The surface covered by the binder was a mostly helical face of a DUF86 domain-containing protein from Aquificae, where a proline, isoleucines and a phenylalanine lay among charged and polar side chains. The binder was a miniprotein of 66 residues. All structures and outcomes described here were computed by a predictive model, and none was tested in the laboratory.

Target sequence: MEIHILRHKKLYNEMEKHLKRLEYAFDELQKRNYLPLSAQKVKEILQIEELVPILDQITYRYSKLQETLGKLIRSYLYLKGENVENLPIIDVINTASKYGIDIDKEKWFELRELRNILVHEYEDETYKIADTLNKIYDELKFLEKLKNQLEIKGN

Starting binder sequence: MSEESYKDMVEFAEKKYADLIKNGISEEELVQKVRDLFLEPGEKNPKLDAQIEKAVREVLAKGAAQ

Here is the predicted structure of the unmutated complex.
């Protein structure tokens, strides 16, 4: 039990760092008046080598955030007495919903689809990329609140 | 996966990919799209793969019956 609590706190800190880095990258776009993004603005950013890393960071951090969030939810439920470590993610999410965690299957797979679109970027899909990045930006408050629900407080 | 979660997977794939199914997406392409939603990156899970393939066949068969 004690080692599983320490593992959980490590995962929680990882989630927090990914979210902070993701927020920083979006703040960099906001400072440059790129938000909300359009297909045109995405095209402009992709032609500016010093700005491309901002989009790369968003993609990387969102992907890592999604991966870490799944592990964090499993860890939380394990500490609550659920045997979820070998279950598919959809079973884990459905169990989390029953524990009052503010996530359900529909929301989880919408968030997953946003990640999948970014991983499969294509030059001729700048409208889709812009729409996806704007949606991720809009989800940052939800993701922070979800992270906070998964904190295990104490020693 | 639980029976409830399998049913959820079928329902979600059917709704999410309805336009692709209407336009004749292949079984192989739809399997990959469903895998991208229900498996973690790099995950190898033969049981879940079989369930995904079964779900995709059900979804495609249902679309053909319409």
């Amino acid at each position: 039990m004690e080692i599983h609590i320490l593992r959980h706190k490590k995962l929680y800190n990882e989630m927090e760092k990914h979210l902070k880095r993701l927020e920083y990258a979006f703040d960099e776009l906001q400072k440059r008046n790129y938000l909300p993004l359009s297909a045109q603005k995405v095209k402009e950013i992709l032609q500016i080598e010093e700005l491309v890393p901002i989009l790369d960071q968003i993609t990387y951090r969102y992907s890592k955030l999604q991966e870490t969030l799944g592990k964090l939810i499993r860890s939380y439920l394990y500490l609550k007495g659920e045997n979820v470590e070998n279950l598919p993610i959809i079973d884990v999410i459905n169990t989390a919903s029953k524990y009052g965690i503010d996530i359900d299957k529909e929301k989880w797979f919408e968030l997953r689809e946003l990640r999948n679109i970014l991983v499969h970027e294509y030059e001729d899909e700048t409208y889709k990329i812009a729409d996806t990045l704007n949606k991720i930006y809009d989800e940052l408050k939800f993701l922070e609140k979800l992270k906070n629900q998964l904190e295990i407080k104490g020693n | 996966m639980s029976e409830e979660s399998y049913k959820d997977m079928v329902e979600f794939a059917e709704k999410k990919y309805a336009d692709l199914i209407k336009n004749g997406i292949s079984e192989e392409e739809l399997v990959q799209k469903v895998r991208d939603l229900f498996l973690e990156p790099g995950e190898k899970n033969p049981k879940l793969d079989a369930q995904i393939e079964k779900a995709v066949r059900e979804v495609l068969a249902k679309g053909a019956a319409q």

At the outset, the binder's N-terminus and first helix ran from the target's Pro88, Ile90 and Asp91 across to its Phe109 and Glu113. The end of the binder's second helix and the following loop also met the target's Ile90 and Phe109, along with its Arg112, Glu113 and Asn116. Each trial altered the best design so far, the incumbent, and was compared with it.

Trial 1, Leu37→Met in the second helix, ranked far higher. Leucine had rested only against the target's Glu113, whereas methionine also reached Phe109 and Arg112. Its longer, unbranched side chain probably fitted better between the aromatic ring and the aliphatic stems of the charged residues. Elsewhere, binder Glu4 gained a salt bridge to target Lys98. Met37 was carried forward.

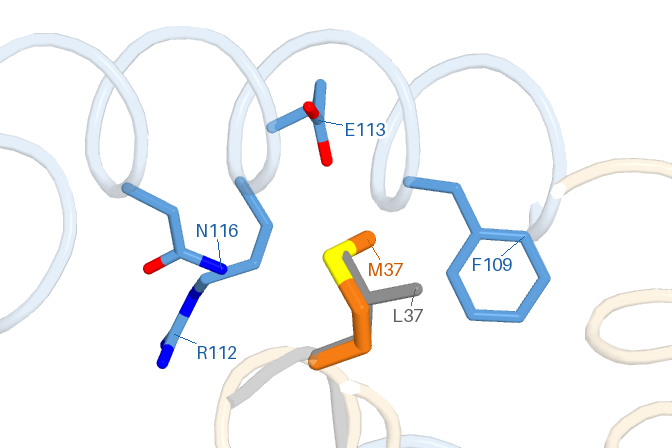
Binder Leu37→Met beside target Phe109, Arg112, Glu113 and Asn116, with the old side chain in gray, the new one in orange and the target's residues in blue. These views use one predicted model apiece and draw its polar contacts as dashes; the text goes by what most predictions agree on, which may be fewer bonds.

Trial 2 combined Asp8→Asn with Glu40→Ala, and the predicted effect was strongly negative. Asp8, in the first helix, had formed a salt bridge with target Lys105, and Glu40, in the loop after the second helix, had done so with target Arg112. The variant could not be placed reliably on the target. Removing negative charges opposite basic residues was a plausible cause, though neither substitution could be singled out.

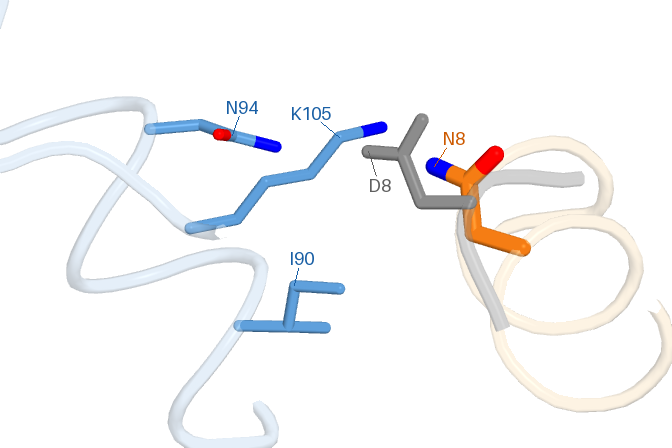
Binder Asp8→Asn with target Ile90, Asn94 and Lys105.

In trial 3, Ser5→Arg and Met37→His made binding much less likely, by the model. Ser5, in the first helix, had sat against the target's Ile90 and hydrogen-bonded to its Asp91 and Asn94. Arginine may have been too large there, and histidine too rigid and polar to replace methionine beside target Phe109. With no dependable model of the complex, both ideas remained conjecture.

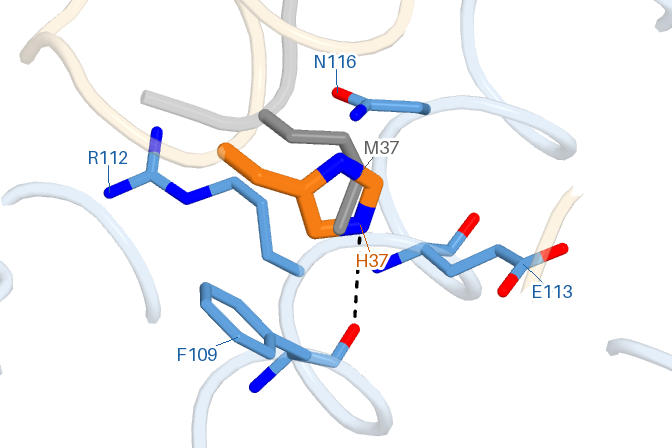
Binder Met37→His with target Phe109, Arg112, Glu113 and Asn116.

Trial 4 put Met1→Leu at the N-terminus and ranked lower. Methionine had lain across the target's Pro88 and Ile90, but leucine kept only Pro88, suggesting that reach mattered as well as hydrophobicity. Nearby, binder Glu4 lost its salt bridge to target Lys98, binder Ser5 its contact with Ile90, and binder Asp8 its hydrogen bond to Asn94.

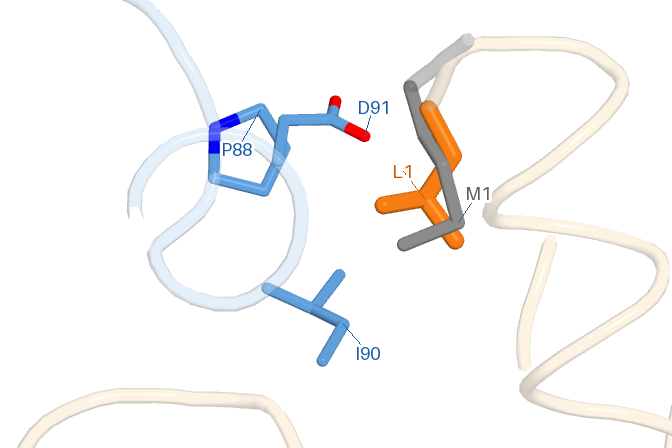
Binder Met1→Leu near target Pro88, Ile90 and Asp91.

Met37→Arg, alone in trial 5, was expected to hurt badly, and no trustworthy binding mode emerged. Arginine might in principle have paired with the target's Glu113, but the space methionine occupied was also bordered by its Phe109 and Arg112. A positive charge was probably ill suited to a partly nonpolar site beside another arginine.

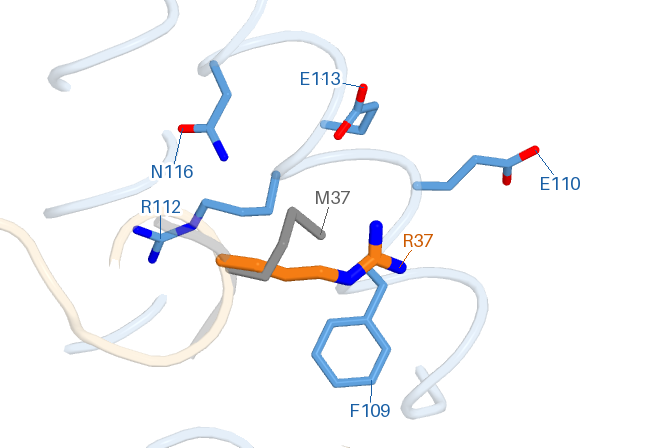
Binder Met37→Arg among target Phe109, Glu110, Arg112, Glu113 and Asn116.

For Ser5→Gly in trial 6, the predicted effect was strongly positive. Serine's hydrogen bonds to the target's Asp91 and Asn94 disappeared, and glycine only grazed those residues and Ile90, so the local contacts did not explain the gain. Binder Glu4 did come to rest against target Asn94, which hinted that removing the side chain let the helix settle more favorably. The new incumbent carried Gly5 and Met37.

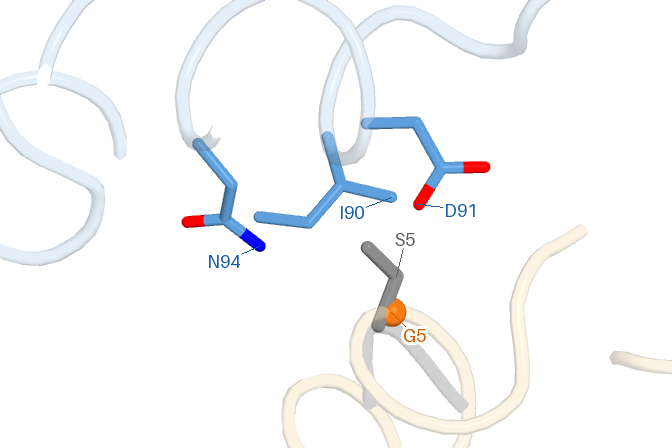
Binder Ser5→Gly opposite target Ile90, Asp91 and Asn94.

Trial 7 paired Ser2→Gln with Pro41→Ile and ranked far lower. Both were loop positions: Ser2 had hydrogen-bonded to target Asp91, and Pro41 had leaned on target Arg115. The variant's position on the target was uncertain. Either a disturbed hydrogen bond or the loss of proline's backbone constraint could have contributed.

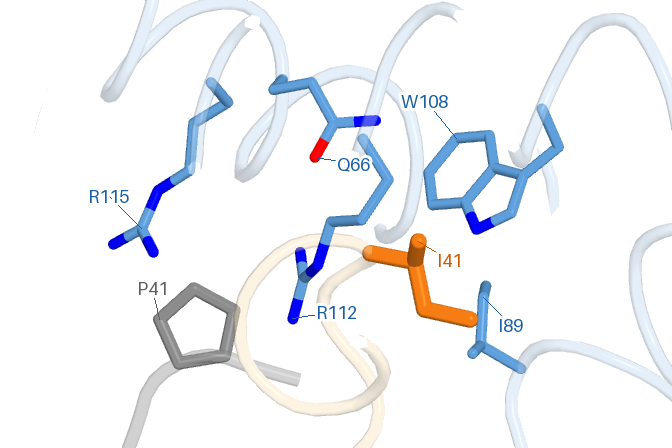
Binder Pro41→Ile, with the variant laid onto the earlier design's pose, near target Gln66, Ile89, Trp108, Arg112 and Arg115.

With Phe38→Trp in trial 8, the model judged binding much less likely. At the end of the second helix, phenylalanine had bridged the target's Ile90 and Phe109, and tryptophan still touched both. However, binder Met1 left target Ile90, and binder Glu4 left target Asn94 and Lys98. Binder Glu40 gained a salt bridge to target Arg115 but came close to the like charge of target Glu67. The larger ring seemed to fit only by shifting the rest of the interface.

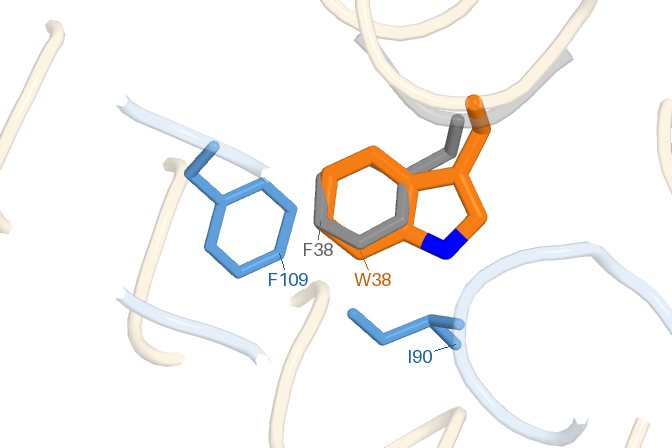
Binder Phe38→Trp with target Ile90 and Phe109.

Trial 9, Met1→Gln, had a large negative predicted effect. Glutamine gave up methionine's contacts with the target's Pro88 and Ile90 and merely brushed Asp91. The binder's Glu4 lost its hold on target Asn94 and Lys98, and its Asp8 lost the hydrogen bond to Asn94. Glutamine has about methionine's length but is polar, so together with the leucine result this suggested a need for both reach and nonpolar character.

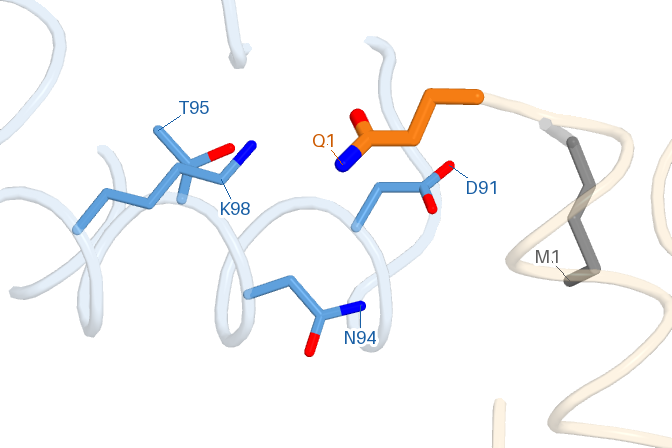
Binder Met1→Gln, with the old binder laid onto the new pose, near target Asp91, Asn94, Thr95 and Lys98.

Asp8→Gln and Asp36→Glu, together in trial 10, ranked far below the incumbent. Gln8 kept the contacts with the target's Ile90, Asn94 and Lys105 but could not form the salt bridge to the lysine. Glu36, in the second helix, retained a backbone hydrogen bond to target Asn116 and added a hydrogen bond to target His120, while binder Glu4 again lost its partners. The missing charge at position 8 echoed trial 2, but neither trial isolated it.

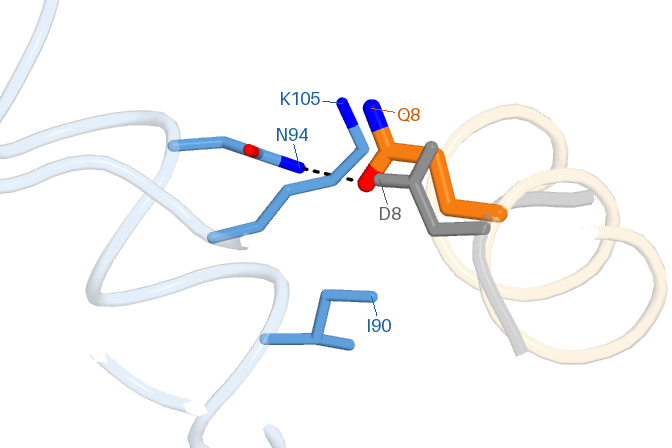
Binder Asp8→Gln with target Ile90, Asn94 and Lys105.

Trial 11 introduced Met37→Lys and Pro41→Gln, a pair expected to hurt greatly. The model found no convincing arrangement of the two proteins. Lysine beside the target's Phe109 and Arg112 may have shared arginine's difficulty, although replacing the proline next to target Arg115 could also have mattered.

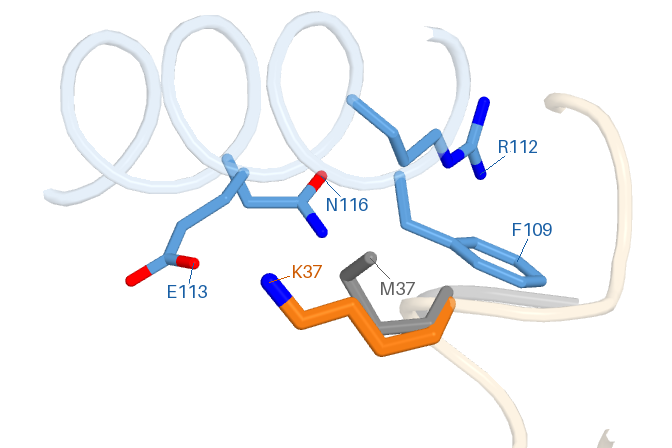
Binder Met37→Lys with target Phe109, Arg112, Glu113 and Asn116.

In trial 12, Phe38→Ser ranked far lower. Serine lost the ring's contacts with the target's Ile90 and Phe109 and scarcely reached Ile89, presumably leaving that hydrophobic patch poorly covered. Alongside the tryptophan result, this pointed to a site that suited a nonpolar group of about phenylalanine's size.

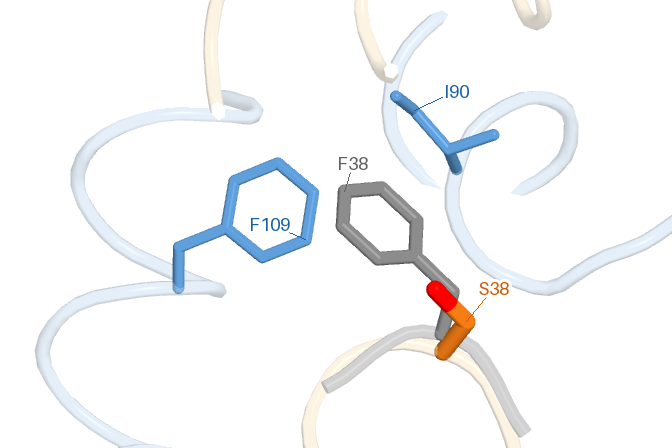
Binder Phe38→Ser with target Ile90 and Phe109.

The predicted effect of Lys16→Tyr, in trial 13, was sharply negative. In the incumbent, this first-helix lysine formed a salt bridge with target Glu113. Tyrosine still lay against the glutamate, but contact alone apparently could not replace the complementary charge. Binder Glu40 also slipped away from target Ile89.

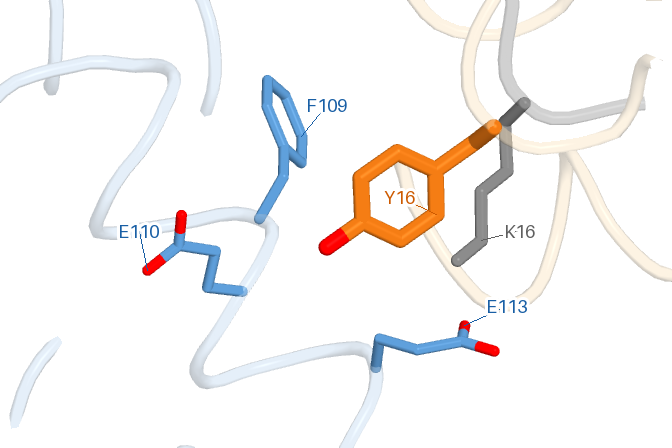
Binder Lys16→Tyr near target Phe109, Glu110 and Glu113.

Trial 14 joined Asp36→Tyr to Met37→Lys and left the design much less likely to bind, by the model. The original neighbors had contacted the target's helix from Phe109 to Asn116, whereas the variant had no well-defined placement. This fitted an intolerance of positive charge at position 37, but left tyrosine's own effect unknown.

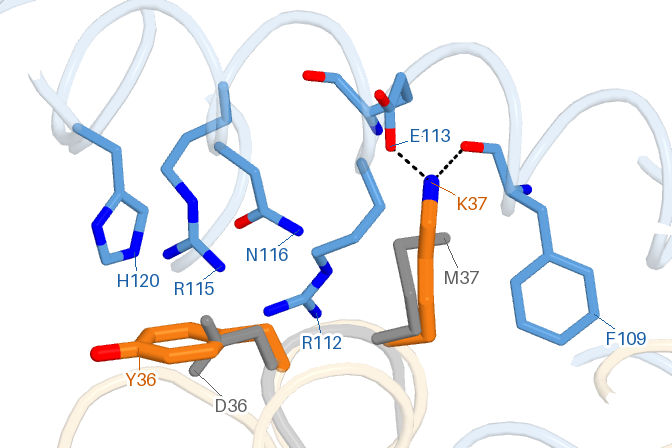
Binder Met37→Lys and Asp36→Tyr with target Phe109, Arg112, Glu113, Arg115, Asn116 and His120.

Ser2→Gln by itself, in trial 15, ranked far lower. The backbone hydrogen bond to target Asp91 survived, but the side-chain hydrogen bond gave way to simple contact. Serine's short hydroxyl probably met the carboxylate at a distance the longer amide could not match. This substitution was thus enough for a large drop without the proline change of trial 7.

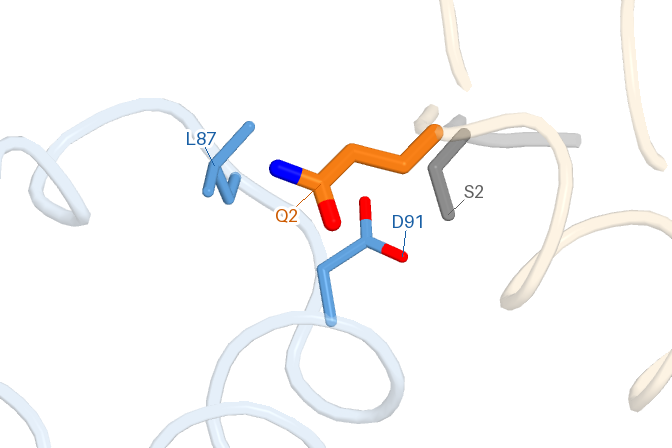
Binder Ser2→Gln near target Leu87 and Asp91.

Trial 16 combined Gln32→Glu with Leu39→Ser and was expected to help. Position 32, in the second helix, had no persistent contact with the target before or after. In the following loop, Leu39 had made a backbone hydrogen bond to target Arg112, which Ser39 only skimmed. These contacts did not account for the improvement, and neither substitution could take the credit alone. Both were kept.

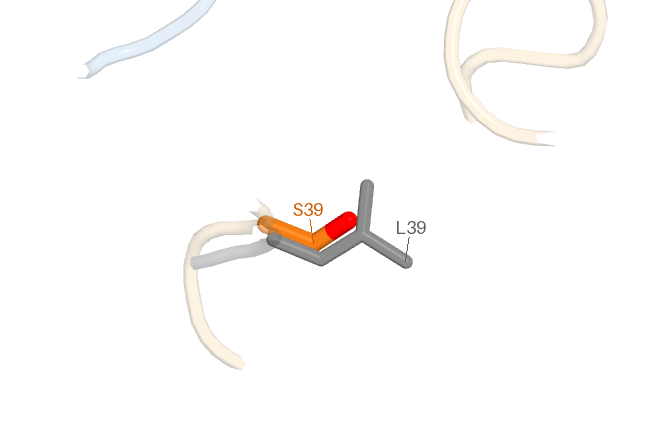
Binder Leu39→Ser, with no target residue close enough to be drawn.

The best design overall was that of trial 16, which carried Ser5→Gly, Gln32→Glu, Leu37→Met and Leu39→Ser. It ranked far higher than the start, and its interface was predicted with confidence.

Final binder sequence: MSEEGYKDMVEFAEKKYADLIKNGISEEELVEKVRDMFSEPGEKNPKLDAQIEKAVREVLAKGAAQ

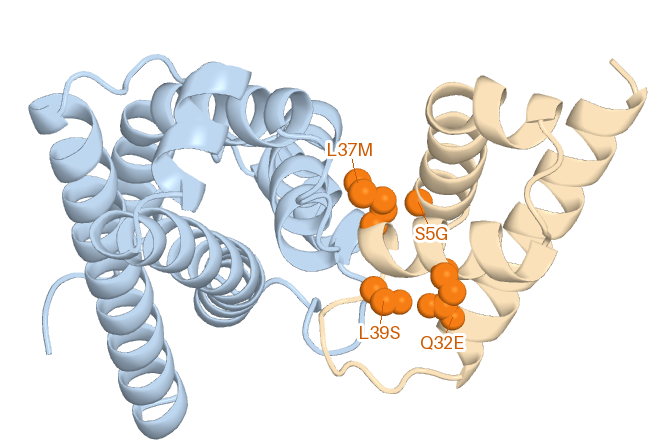
The whole final complex, with the target in pale blue, the binder in pale orange and the side chains that differ from the start as orange spheres.

Against this target, the predictions favored closely fitted nonpolar side chains: binder Met1 across the target's Pro88 and Ile90, binder Phe38 between its Ile90 and Phe109, and binder Met37 against its Phe109, Arg112 and Glu113. The binder's Phe12 and Leu48 added cover on target Phe109 and Pro88, respectively, but were never varied.

Around that core, the model preferred glycine at binder position 5, a short hydrogen-bonding serine at 2 facing target Asp91, and lysine at 16 opposite target Glu113. Acidic residues at binder positions 4 and 8 paired with target Lys98 and Lys105, though their value was never tested separately, and the binder's Glu32 and Ser39 were supported only as a pair. The changes to avoid, by these predictions, were a shorter or polar side chain at 1, a longer one at 2, loss of charge at 16, positive charge at 37, and either a bulkier ring or a small polar residue at 38.